# Substitutions in a nanobody directed at the molybdopterin synthase sulfur carrier subunit

The site on this alphaproteobacterial molybdopterin synthase sulfur carrier subunit poses a mixed chemical problem: a binder must cover hydrophobic side chains on exposed strands while accommodating charged loops and a tail that ends in two glycines. All structures and binding effects described here are computed estimates, and none has been tested experimentally.

Target sequence: MVAVTLWSSLTRFTDGAREVEVQADTVGGVLDGLVADYPGLKPILDSGVSVVVDGEVAPNRHAPVPEGAEVYLMQRLKGG

Starting nanobody: QVQLVESGGGLVQAGGSLRLSCAASGRGAYFIKMAWFRQAPGKEREFVAAVDILGTTNYADSVKGRFTISRDNAKNTVFLQMNSLKPEDTAVYYCAAAKVDDDPRDPGTYDYWGQGTQVTVSS

Numbering is sequential along each chain and follows no antibody scheme. Initially, binder I32, I53 and L54 gather around target M74, binder Y30 and K99 rest against target Y72, and binder D52 and D101 form salt bridges with target K78. Each variant is made from and compared with the current lead, the best design so far.

## 1. A98G

Binder A98, in CDR3, has no stable target contact. Glycine here is predicted to boost binding and is carried forward. G98 makes no contact either, but binder I53 gains target G55 while binder I32 loses target V52, suggesting an indirect adjustment of the loops.

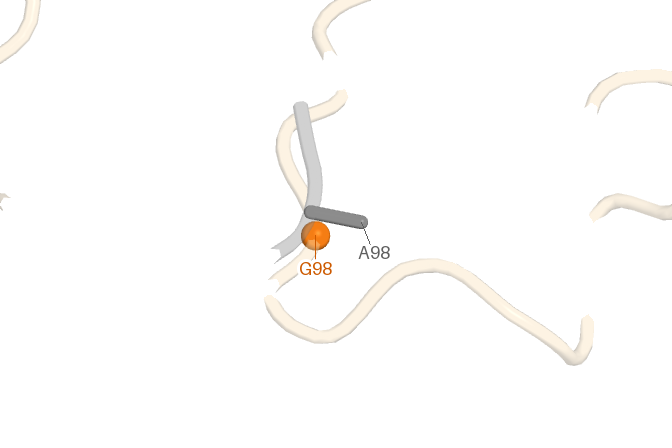
A98G, with the old side chain gray and the new residue orange; target residues, otherwise blue, are too distant to appear. The close-ups each come from a single predicted structure, whose polar contacts are dashed; only those that persist from model to model count as bonds in the text.

## 2. Y30I+D101I

Binder Y30, in CDR1, lies against target D54 and G55. Besides its salt bridge, binder D101 in CDR3 touches target M74 and hydrogen-bonds to the target Q75 backbone. Predicted binding is sharply reduced, and no reliable binding mode emerges. Losing the aspartate's polar bonds may contribute, although neither substitution is isolated.

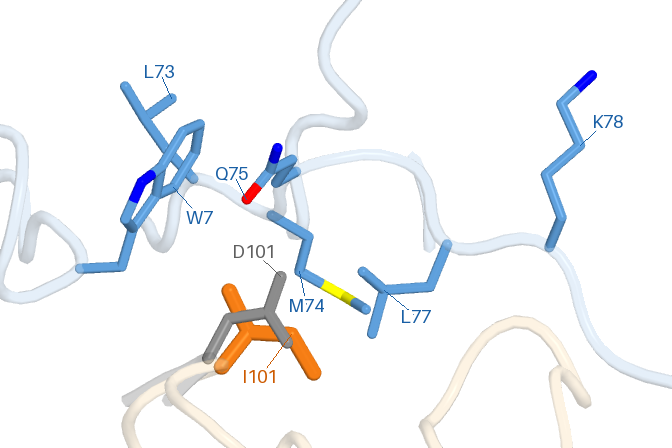
D101I beside target M74, Q75 and K78.

## 3. A29S+G98A

Neither binder A29, in CDR1, nor G98 steadily touches the target. The modelled interface deteriorates. Binder Y30 regains target E70 and Y72, and binder I32 regains target V52, but binder I53 loses target V57. Undoing the earlier glycine substitution plausibly contributes.

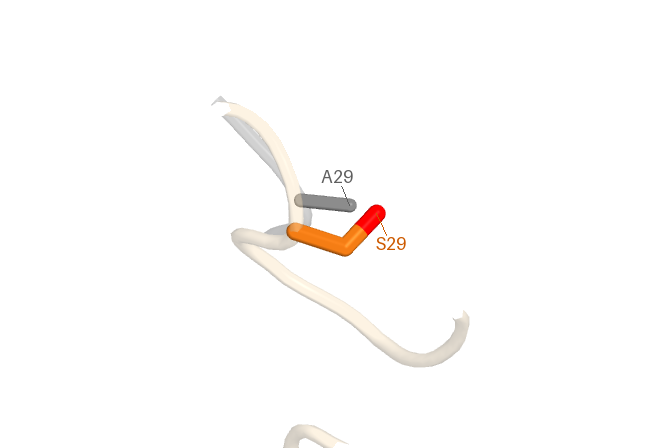
A29S, with no target residue near enough to draw.

## 4. L54V+D101Q

Binder L54, in CDR2, contacts target S50, V57 and M74, while binder D101 bonds to target Q75 and K78. The pair is expected to reduce affinity greatly, leaving the nanobody's placement uncertain. Valine may be too short, or glutamine too long, to preserve these contacts.

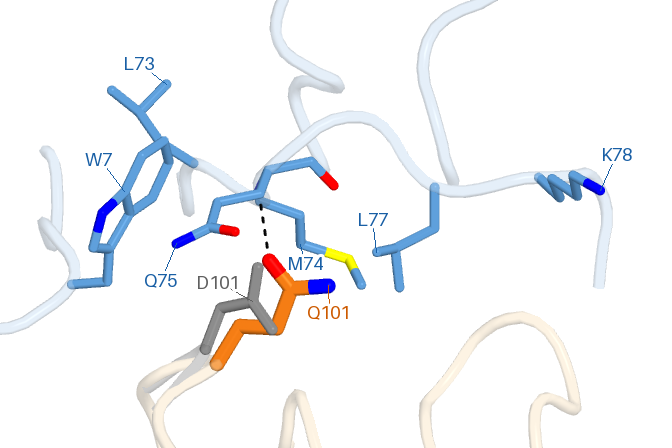
D101Q near target M74, Q75 and K78.

## 5. T57Y+D101N

Binder T57, in CDR2, has no lasting contact, whereas binder D101 engages target M74, Q75 and K78. Predicted binding is improved, and both substitutions enter the current lead.

Binder N101 gives up the salt bridge but keeps the hydrogen bond and lies against target M74, Q75 and L77. Binder Y57 and Y59 form backbone hydrogen bonds with target G80, and binder N58 engages target G79 and G80. Securing the tail probably helps, but neither substitution can be credited alone.

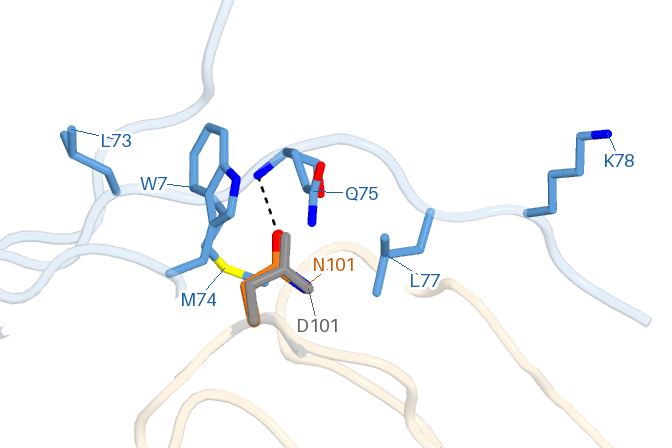
D101N with target M74, Q75, L77 and K78.

## 6. I53W

Binder I53, in CDR2, nestles among target V52, G55, V57 and M74. Tryptophan is predicted to diminish binding severely. No convincing complex forms, probably because the indole is too large for this space.

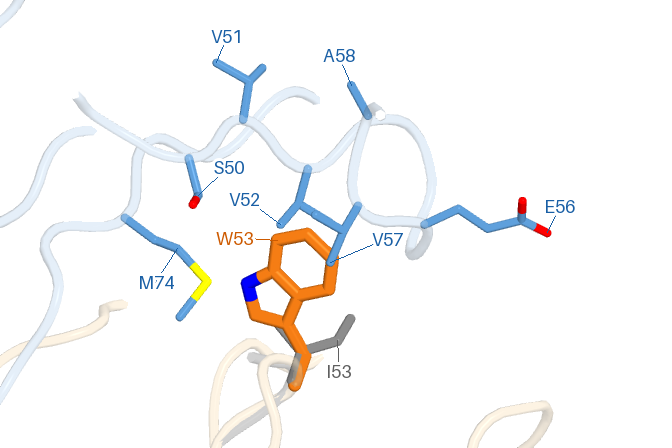
I53W superimposed on the earlier design's pose, near target V52, V57 and M74.

## 7. L54I

Binder L54 spans target S50, V57 and M74. With its isomer, the modelled interface deteriorates markedly. I54 retains only target M74, and binder N58 and Y59 each lose a tail contact. Branching nearer the backbone may disturb how CDR2 sits.

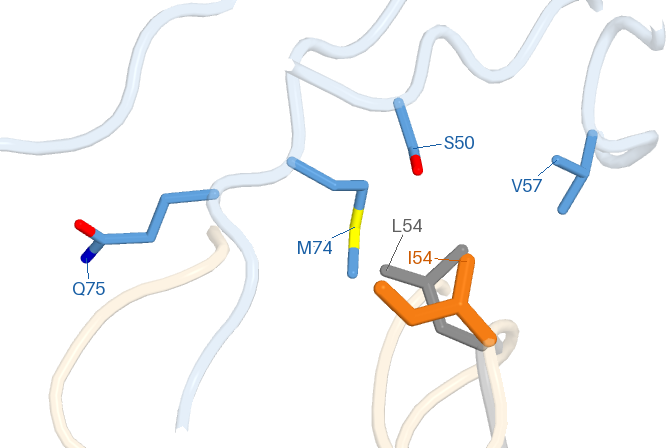
L54I facing target S50, V57 and M74.

## 8. Y30D+T56F

Binder Y30 touches target D54 and G55, and binder T56 in CDR2 grazes target L77, K78 and G79. Predicted binding is greatly reduced. Binder D30 lies near target D54, F56 finds no stable partner, and binder Y57 and N58 lose tail contacts. Both repulsion between carboxylates and bulk beside the tail could contribute.

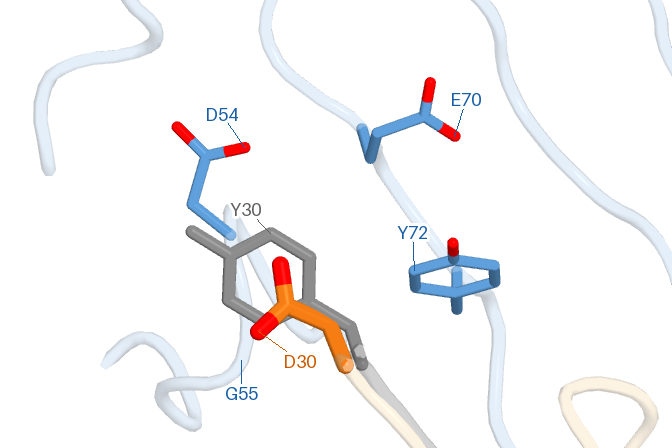
Y30D beside target D54, G55, E70 and Y72.

## 9. I53E+L54Y

Binder I53 and L54 both cover target V57 and M74. Replacing them is expected to reduce affinity substantially, and no dependable pose results. A buried charge and a bulky ring may each suit this hydrophobic patch poorly.

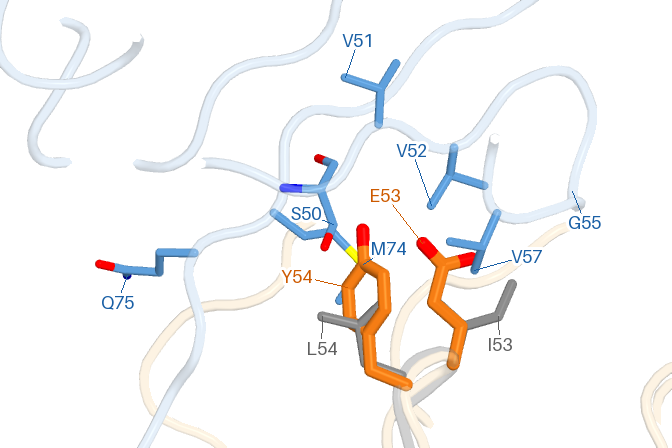
I53E+L54Y overlaid on the earlier design's pose, with target V52, V57 and M74.

## 10. T56G

Binder T56 only brushes target L77, K78 and G79. Removing its side chain is predicted to diminish binding strongly. G56 skims target R76 and L77, and despite gains elsewhere, binder N58 and Y59 lose contacts with the terminal glycines. Threonine may help hold CDR2 in a shape that receives the tail.

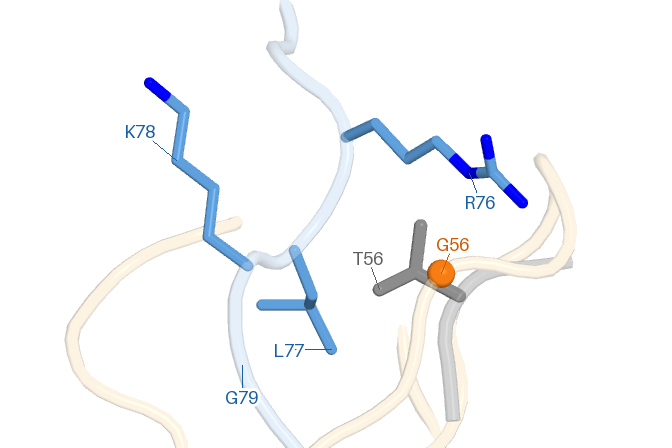
T56G alongside target R76 through G79.

## 11. I53L+T56N

Binder I53 sits on the patch around target V52, and binder T56 lightly meets the tail. Predicted binding is much reduced, with no well-defined complex. Both substitutions remove β-branching, which may matter for local shape, but their effects cannot be separated.

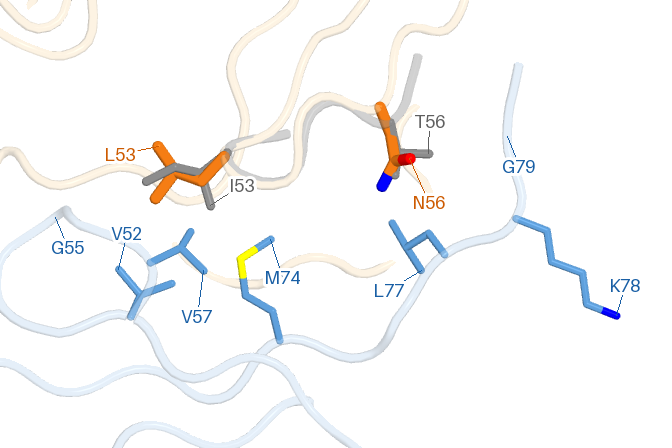
I53L+T56N with target V52, V57, M74 and L77 through G79.

## 12. I53W+N101Y

Binder I53 and N101 both touch target M74, and the asparagine also bonds to the target Q75 backbone. The modelled interface deteriorates severely, and placement becomes unreliable. I53W alone has this effect, so the tyrosine's contribution is unknown.

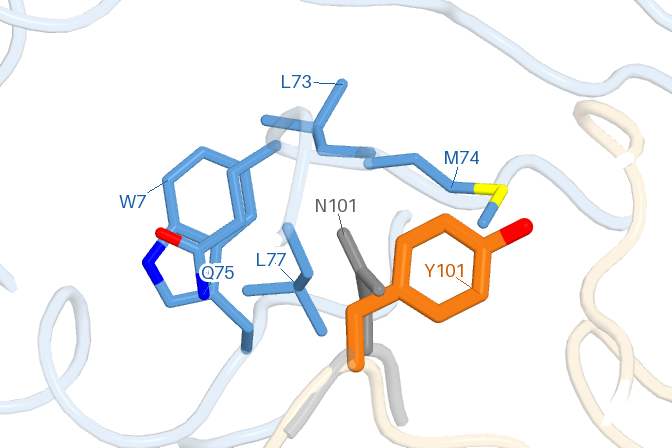
N101Y placed on the earlier design's pose, near target M74, Q75 and L77.

## 13. V100D

Binder V100, in CDR3, leans on target R18. Aspartate is expected to reduce affinity sharply, and no credible pose is found. Despite the nearby arginine, stripping water from a carboxylate here may cost more than charge pairing returns.

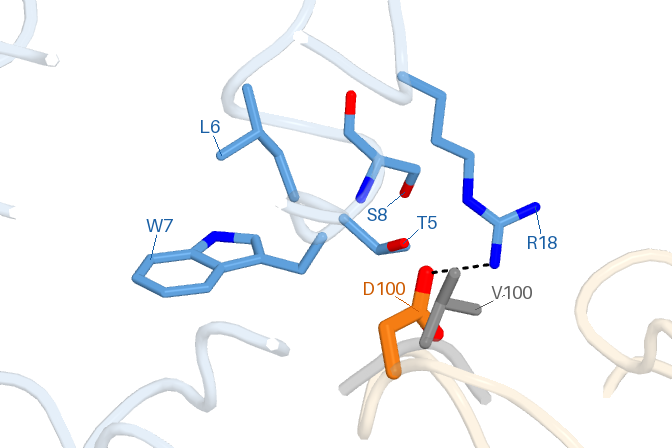
V100D near target W7, S8 and R18.

## 14. Y30F+P107E

Binder Y30 contacts target D54 and G55, while binder P107 in CDR3 has no steady partner. The modelled interface improves, and both substitutions are kept. F30 lies against target V52, G55 and Y72, and E107 makes no stable contact. Losing the hydroxyl may let the ring settle on more hydrophobic surface, although an indirect effect of E107 remains possible.

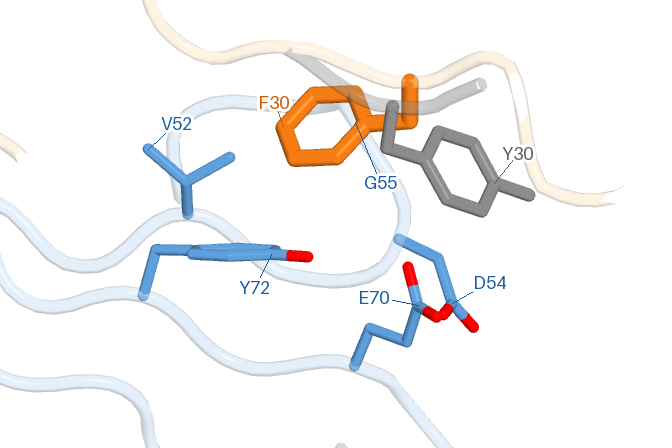
Y30F among target V52, D54, G55 and Y72.

## 15. L54I

In the current lead, binder L54 touches target S50, V57, M74 and R76, and its backbone hydrogen-bonds to that arginine. Predicted binding is greatly reduced with isoleucine. I54 keeps the first three contacts, but both it and binder T56 lose target R76, again suggesting that leucine's shape matters.

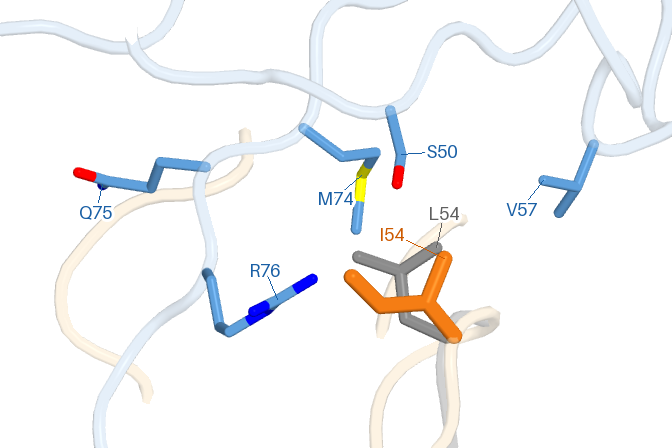
L54I with target S50, V57, M74 and R76.

## 16. R105P

Binder R105, in CDR3, hydrogen-bonds to the target G80 backbone. Proline is predicted to diminish binding substantially. That bond disappears, and binder L54 and T56 lose target R76. Proline cannot donate a hydrogen bond and may also reshape the loop.

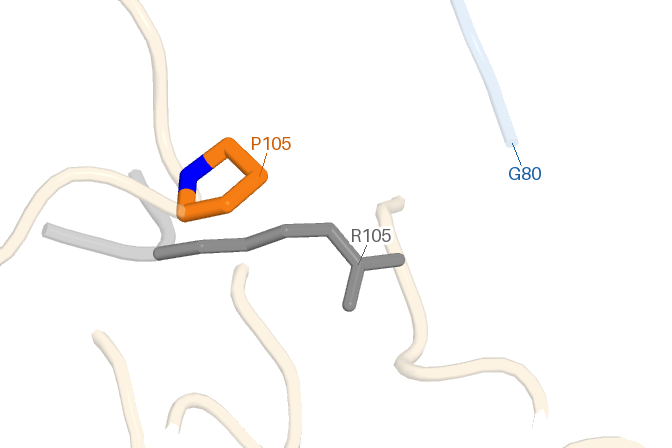
R105P beside target G80.

## 17. T56G

Binder T56 now hydrogen-bonds to target R76. With glycine, the modelled interface deteriorates sharply. The bond is lost, as are the backbone bond from binder L54 to that arginine and the contact of binder N58 with target G79. Threonine probably supplies both a polar contact and conformational restraint.

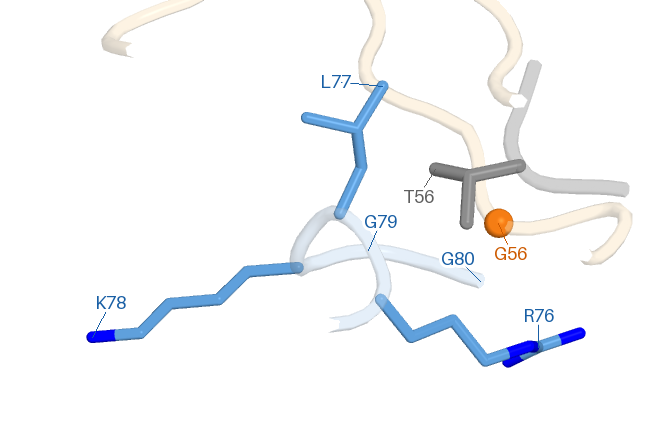
T56G next to target R76 through G80.

## 18. K99R+N101F

Binder K99, in CDR3, rests on target Y72, while binder N101 engages target M74, Q75 and L77. These substitutions are expected to reduce affinity greatly, and no trustworthy pose remains. Phenylalanine cannot reproduce the amide's hydrogen bond, though the arginine may also contribute.

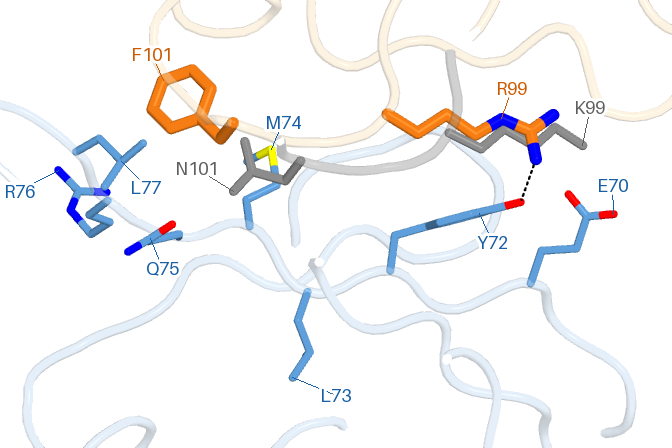
K99R+N101F with target Y72, M74, Q75 and L77.

## 19. F30L

Binder F30 contacts target V52, G55 and Y72. Leucine is expected to enhance affinity and is retained. L30 rests only against target D54, so the contacts do not explain the gain.

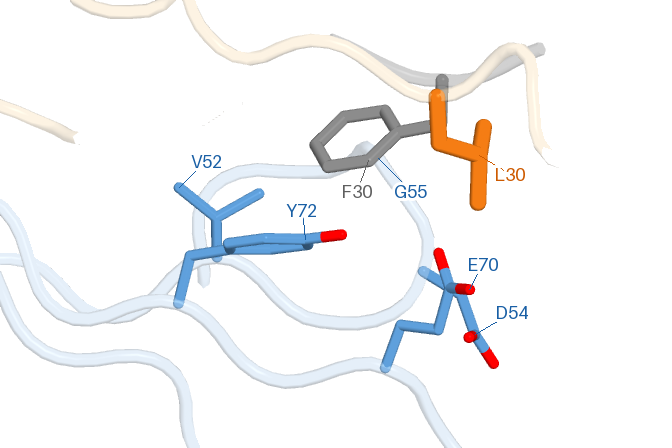
F30L near target V52, D54, G55 and Y72.

## The final design and what the target favors

The best design carries F30L (originally Y30) together with T57Y+A98G+D101N+P107E. Its interface is confidently modelled, and predicted binding is greatly improved over the start.

Final nanobody: QVQLVESGGGLVQAGGSLRLSCAASGRGALFIKMAWFRQAPGKEREFVAAVDILGTYNYADSVKGRFTISRDNAKNTVFLQMNSLKPEDTAVYYCAAGKVNDDPRDEGTYDYWGQGTQVTVSS

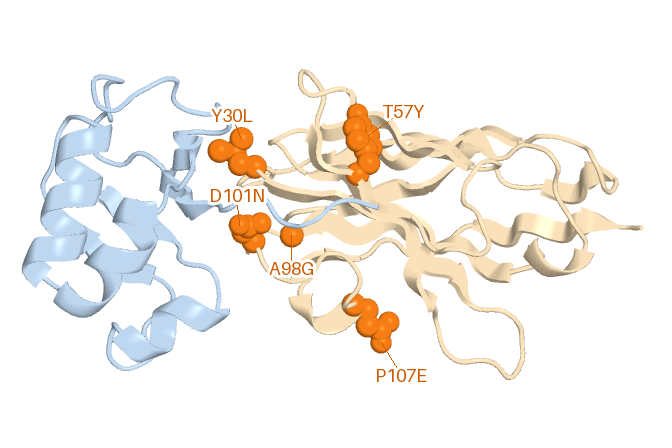
The final complex, with the target pale blue, the binder pale orange and side chains that differ from the start as orange spheres.

The predictions favor a closely fitted hydrophobic center, with binder I32, I53 and L54 around target M74. Shape appears as important as hydrophobicity, since tryptophan at binder position 53 and even isoleucine at 54 are strongly disfavored.

They also favor hydrogen bonds along the target's tail, from binder N101 to target Q75, binder T56 to target R76, and binder residues 57 to 59 and R105 to target G80. A compact polar side chain seems to suit binder position 101, although the larger or nonpolar alternatives appear only alongside other substitutions. Around the rim, the modelled interface keeps binder K99 on target Y72, binder V100 on target R18 and binder D102 bonded to target S8.

Elsewhere in the binder, the predictions prefer leucine at 30 and glycine at 98. They argue against glycine at 56, aspartate at 100, proline at 105 and, less certainly, a negative charge beside target D54.